# Reading mutations in a nanobody against UPF0102 protein FHS65_002294

The starting design is a 116-residue nanobody (VHH), modelled against UPF0102 protein FHS65_002294 with all three CDRs and part of its framework touching the target. Nothing here is measured in a lab: every structure and every outcome is a computer prediction.

Target sequence: MTPTAPDRREGRTRKGRLAHHEGHAAEWTAAVWLMLKGYQILGFRLKTRHGELDILARRGSVLAAVEVKRRATRAAAIEALGPVQHGRLVRAAGAVRKARPGLKGLTLRLDLIALAPGRLPRHIRGLAAETDLDSRYRL

Starting nanobody: EVQLVESGGGLVQPGRSLTLSCAASGFTVSDYEMGWYRQAPGKQRELVAAIGPGGTLYADSVKGRFTISRDNAKNSIYLQMNSLRPEDTALYYCAADDDDILKDYWGQGTQVTVSS

Backbone model:
Amino acid sequence: MTPTAPDRREGRTRKGRLAHHEGHAAEWTAAVWLMLKGYQILGFRLKTRHGELDILARRGSVLAAVEVKRRATRAAAIEALGPVQHGRLVRAAGAVRKARPGLKGLTLRLDLIALAPGRLPRHIRGLAAETDLDSRYRL
Amino acid sequence: EVQLVESGGGLVQPGRSLTLSCAASGFTVSDYEMGWYRQAPGKQRELVAAIGPGGTLYADSVKGRFTISRDNAKNSIYLQMNSLRPEDTALYYCAADDDDILKDYWGQGTQVTVSS
Repeated sequence: MTPTAPDRREGRTRKGRLAHHEGHAAEWTAAVWLMLKGYQILGFRLKTRHGELDILARRGSVLAAVEVKRRATRAAAIEALGPVQHGRLVRAAGAVRKARPGLKGLTLRLDLIALAPGRLPRHIRGLAAETDLDSRYRL
Repeated sequence: EVQLVESGGGLVQPGRSLTLSCAASGFTVSDYEMGWYRQAPGKQRELVAAIGPGGTLYADSVKGRFTISRDNAKNSIYLQMNSLRPEDTALYYCAADDDDILKDYWGQGTQVTVSS
């Protein structure tokens, strides 16, 4: 069971609100897990010209662009991230680093947090760009 | 080898307190994210509390009643459970996360039963 996050419900359709709430719950869970690990959260659902980043966080000299996937199993969540998404996320995080002076010297790293009910979050640091992630990270 | 051994479970009356212990071997507790999970019959396992280098985390249902703590000298974590309710009845598991090798470790669990 993931920790619950507070949500705000204002003026949204019921269907859109429910879908939005589920996305926020997963990303909130991942952000809290990152903070428990000592990361500073720099942004949450950040929009860039290259797309949206789920979480941008730093720890030490590392700037982590963290994608969050939630599925019935952690293996299915890992499978949900494809190679095309990887390139987009690297470009999006690079744009944010370039635009913010305090981030310029940090090493960019692309991460995945895979969530599934009743399981610990799986944090995969440093995703490879060119390979099928599901066969590499099935545990 | 990594082992997690829970203890301290039992049968208690509502309103009473109980302390769970989790002794770790094979790693140093202060280096890891660790936590307590529980599973009641017919329900999914849920996070109760977690502790890591960046702080602590509690499920909403236990905030203000439960406290997670760590004793580095004994290489253990604890869950102090106050004001126990029948809804807290569950099998309680200690867990640790190692994201360097992409593995998590679980104890066998300790039963807490709160009689109404």

Residues are numbered sequentially along each chain, not by an antibody scheme.

The nanobody's acidic CDR3 forms salt bridges from D99 to target K37 and R125, from D100 to target R125, and from D104 to target R74 and R122. In the same loop, D97 rests on target W33, and L102 lies along the target strand carrying R122 and I124. E33 in CDR1, with G54 and L57 in CDR2, meets the helical part of the target from V32 to K37. In the framework, Y37 and W106 press against target L120, while R45 and D60 hydrogen-bond to target loops.

Each mutant is built on the baseline, the best design so far, and compared with it.

## D104→F

What happens when an aromatic ring replaces this CDR3 aspartate?

Computed binding goes down sharply, and the baseline keeps D104. The aspartate pairs with target R74 and R122 and touches L120, whereas the mutant cannot be placed on the target with confidence. Phenylalanine has no charge to offer the arginines, which probably accounts for the loss.

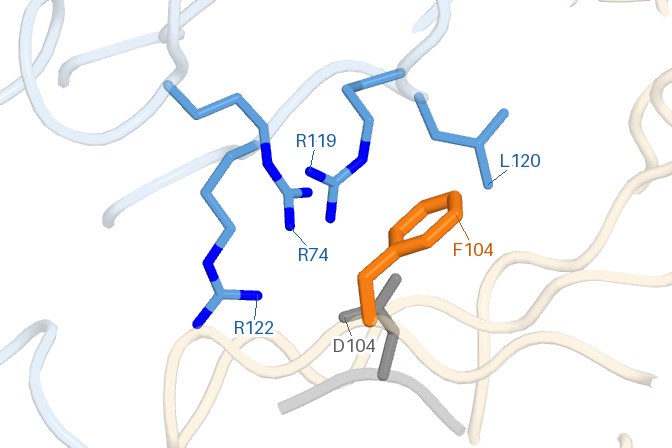
D104→F beside target R74, R119, L120 and R122, with the old side chain gray, the new one orange and target residues blue. Throughout, dashed lines are the polar contacts of just the one model drawn; the text goes by what most predictions agree on, which may be fewer bonds.

## G54→Y

How does the design respond to tyrosine in place of this CDR2 glycine?

Computed binding goes up, and this mutant becomes the baseline. Glycine offers only a backbone hydrogen bond to target L36. Tyrosine keeps that bond and lies against target L36, K37 and G38, so the gain plausibly comes from covering the end of the helix. Binder Y37 also picks up contacts with target G118 and R119.

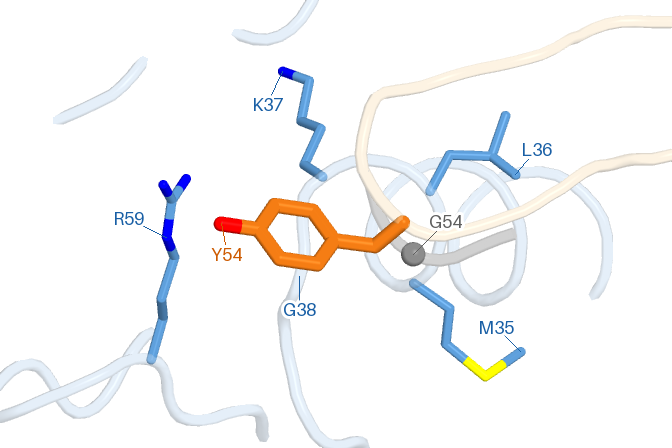
G54→Y with target M35, L36, K37, G38 and R59.

## T56→I

Does swapping threonine for isoleucine in CDR2 make a difference?

Computed binding stays about level, so T56 remains. Both residues only graze target L36, and the more hydrophobic side chain apparently finds little to bury itself against.

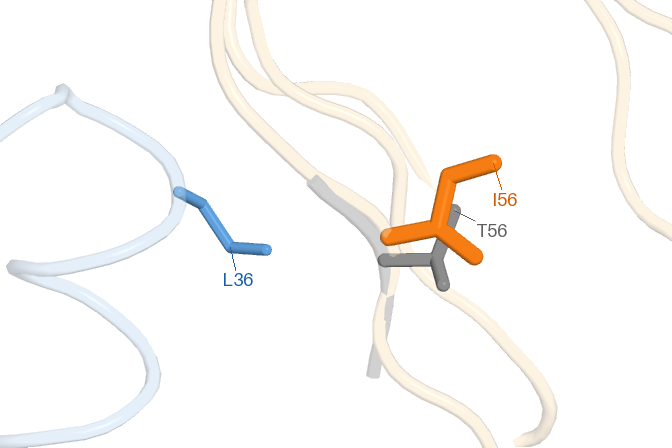
T56→I beside target L36.

## L102→V

What follows from shortening this CDR3 leucine to valine?

Computed binding goes far down, and the mutation is dropped. Leucine makes a backbone hydrogen bond to target R122 and nestles against R122 and I124. Valine touches target R122 and Y137 but loses both the bond and the I124 contact, while binder Y37 parts from target G118. Leucine's reach and shape may be what seats the loop on the strand.

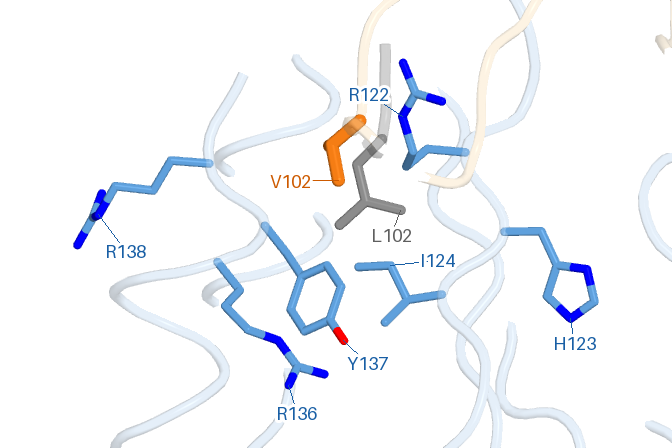
L102→V with target residues including R122, H123, I124 and Y137.

## D104→N

How does asparagine, similar in shape to aspartate, fare at this CDR3 position?

It sends computed binding steeply down, so D104 stays. In the current baseline, the aspartate forms salt bridges with target R74, R119 and R122 and touches L120. The mutant has no reliable predicted placement. Because size hardly changes, the missing negative charge is the likely cause.

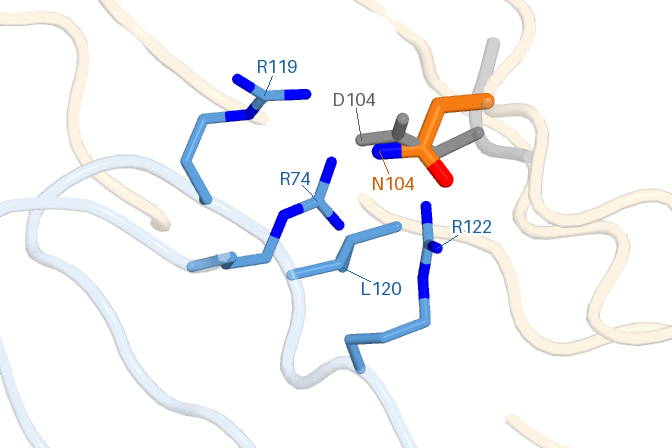
D104→N among target R74, R119, L120 and R122.

## D99→G

What is the effect of removing the side chain from D99 in CDR3?

Computed binding goes down a long way, and the baseline is unchanged. D99 forms a salt bridge with target K37 and leans on H123, but with glycine no convincing complex emerges. Lost charge pairing and a more flexible loop could both contribute, and this mutant cannot separate them.

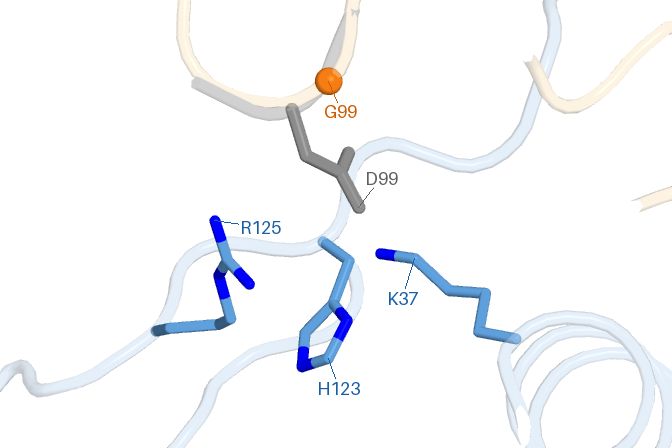
D99→G with target K37, H123 and R125.

## P53→W

Where does computed binding go when tryptophan replaces this CDR2 proline?

It goes down heavily, and P53 is retained. Proline only brushes target L36, yet the mutant's position on the target becomes uncertain. So faint a contact does not explain the drop, though the bulky ring may crowd or reshape the loop.

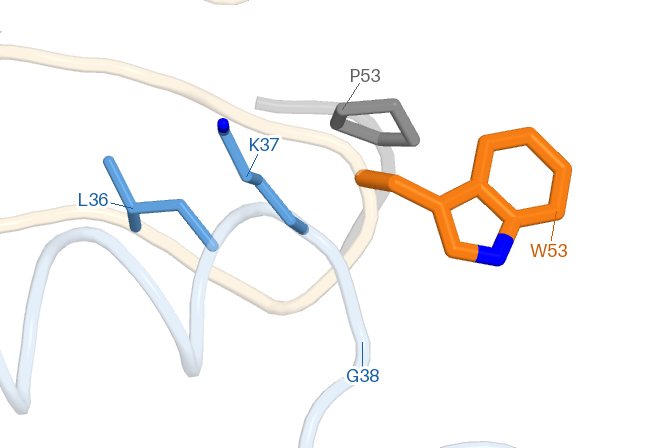
P53→W laid onto the baseline's pose, with target L36, K37 and G38.

## P53→R

And what does arginine do at the same position?

Computed binding is essentially unchanged, and the mutation is not carried forward. Where proline skims target L36, arginine makes a backbone-to-backbone hydrogen bond with it. Proline itself thus seems dispensable, and a flexible side chain may find room that tryptophan's rigid ring cannot.

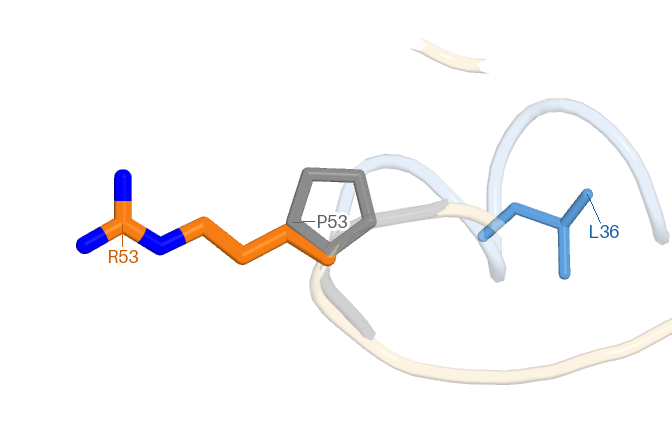
P53→R next to target L36.

## E33→D

What if this CDR1 acid is shortened by one carbon?

Computed binding goes down markedly, so the baseline stands. Like glutamate, aspartate lies against target W33 and K37, and it even adds a salt bridge to K37. However, binder Y37 loses target G118 and R119, and binder L102 loses target I124. The new charge pair may come at the cost of fit elsewhere.

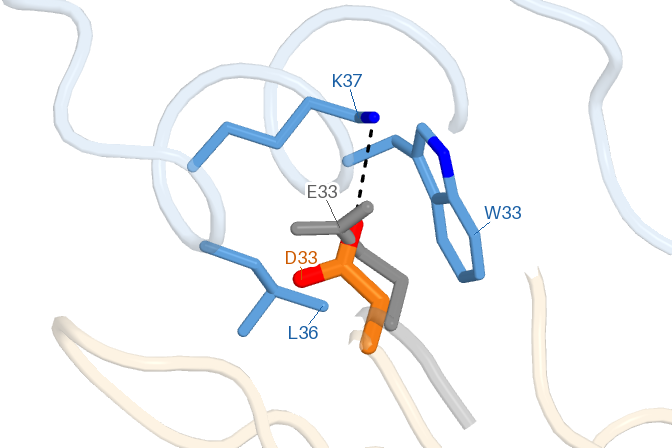
E33→D with target W33, L36 and K37.

## D100→L

How does leucine compare with aspartate at position 100 in CDR3?

Computed binding holds roughly steady, and D100 stays. The salt bridge to target R125 gives way to a glancing contact at no evident cost. That bridge seems to contribute little, as often happens when water competes for the charges.

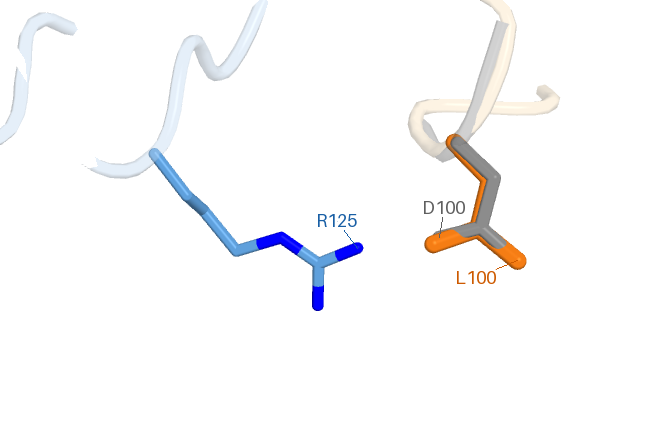
D100→L beside target R125.

## G55→K

What comes of putting lysine in place of G55 in CDR2?

Computed binding goes down by a wide margin, and glycine is kept. G55 scarcely reaches target L36, while lysine contacts both M35 and L36, so the contacts do not explain the result. The loop may need a backbone shape that favors glycine, or a positive charge may be unwelcome near this basic surface.

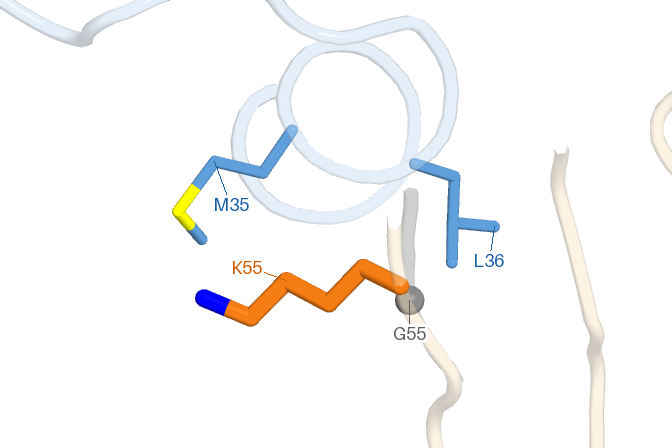
G55→K with target M35 and L36.

## D104→Q

What does the longer amide, glutamine, do at position 104 in CDR3?

Computed binding goes sharply down, leaving D104 in place. The aspartate's salt bridges to target R74, R119 and R122 are replaced by no dependable predicted arrangement. Phenylalanine, asparagine and glutamine differ in size and polarity but are all neutral, which points to charge as the requirement.

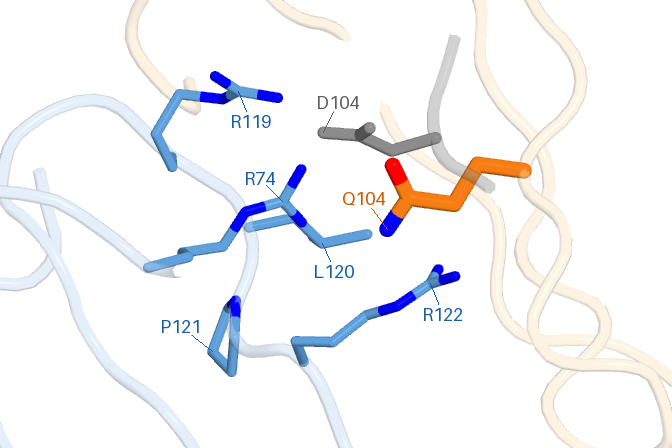
D104→Q among target R74, R119, L120, P121 and R122.

## T56→Y

Does a tyrosine at position 56 in CDR2 change the picture?

Computed binding hardly moves, and the baseline keeps threonine. Tyrosine has the same marginal contact with target L36, and a new contact between binder L102 and target L139 brings no clear benefit. Together with the isoleucine mutant, this suggests that position 56 lies at the fringe of the interface.

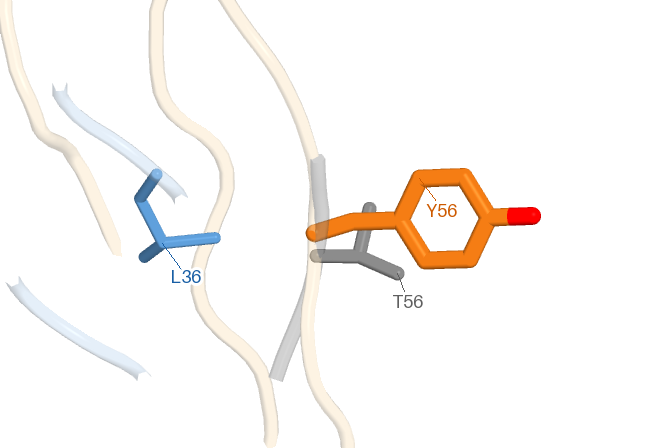
T56→Y next to target L36.

## L102→N

How does the design fare with polar asparagine in place of this CDR3 leucine?

Computed binding goes down, though less than with valine, and L102 is retained. Asparagine still touches target R122 but lacks the backbone hydrogen bond to it and the contact with target I124. Both replacements lose these same interactions, so leucine's particular fit seems to matter more than hydrophobicity alone.

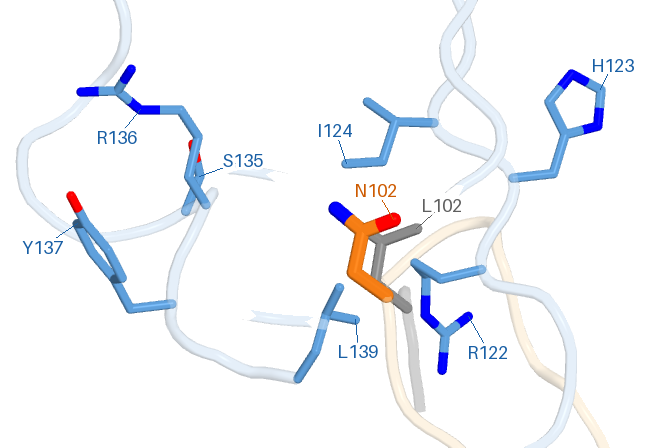
L102→N with target residues including R122, H123, I124, Y137 and L139.

## E33→N

What happens when the CDR1 glutamate becomes a shorter, neutral asparagine?

Computed binding goes up, and N33 joins Y54 in the baseline. Asparagine keeps glutamate's contacts with target W33 and K37, adds L36, and hydrogen-bonds to the backbone of target W33. The nanobody shifts, and its D97 trades a salt bridge with target R122 for one with K37, plus a hydrogen bond to target W33.

Aspartate is just as short and has the opposite effect, so length alone is an unlikely explanation. The amide can donate a hydrogen bond, and its neutrality may leave target K37 free to pair with binder D97.

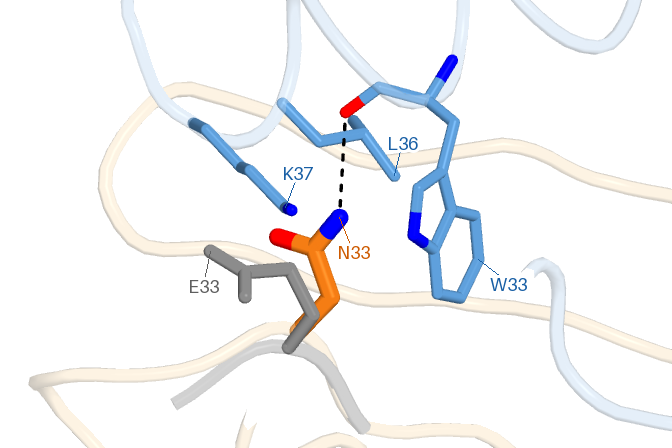
E33→N with target W33, L36 and K37.

## L57→A

What results from trimming this CDR2 leucine to alanine?

The mutation takes computed binding up and is carried forward. Leucine rests on target V32, whereas alanine meets target M1, as framework L47 now does too. Binder Y37 also gains hydrogen bonds to the backbone of target R119 and L120. The smaller side chain may make room for the target's N-terminus and let the framework settle more snugly.

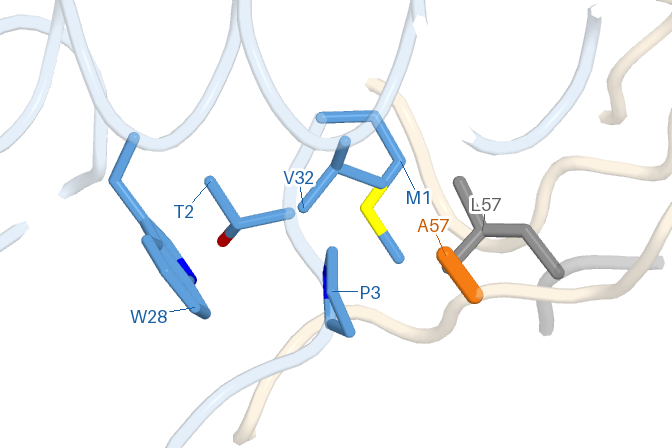
L57→A with target M1, T2, P3, W28 and V32.

## The design with G54→Y, E33→N and L57→A

The best design of the series combines these three mutations. Its computed binding is far above that of the start, and its interface is predicted with confidence.

Final nanobody: EVQLVESGGGLVQPGRSLTLSCAASGFTVSDYNMGWYRQAPGKQRELVAAIGPYGTAYADSVKGRFTISRDNAKNSIYLQMNSLRPEDTALYYCAADDDDILKDYWGQGTQVTVSS

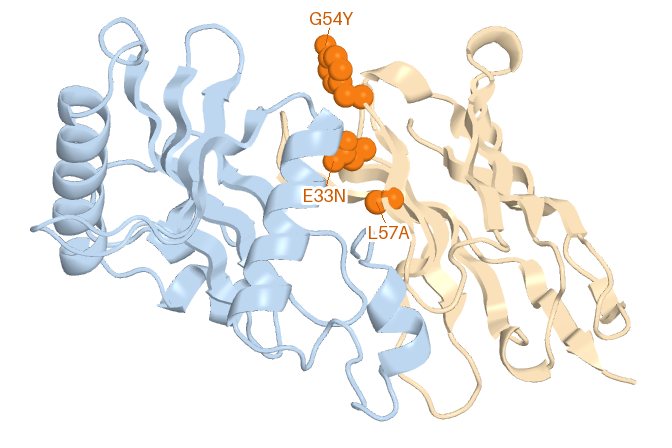
The whole final complex, with the target pale blue, the binder pale orange and the side chains that differ from the start as orange spheres.

## What this target wants from a binder

The predictions favor a CDR3 with well-placed negative charges: aspartate at 104 facing target R74 and R122, and aspartate at 99 facing target K37 and R125. Between them, they favor leucine at 102, bonded through the backbone to target R122 and resting on I124.

At the target helix, they prefer a small neutral amide at binder position 33, tyrosine at 54 and glycine at 55. A small residue at 57 suits the approach to the target's N-terminus. Framework Y37 and W106 cover target L120 in the model, although no mutant tests them.

Binder positions 56 and 100 tolerate the replacements tried, and 53 accepts arginine. The predictions argue against neutral residues at 104, glycine at 99, valine or asparagine at 102, aspartate at 33, tryptophan at 53 and lysine at 55. An added contact or salt bridge does not by itself raise computed binding, so each mutation is best judged by its effect on the whole interface.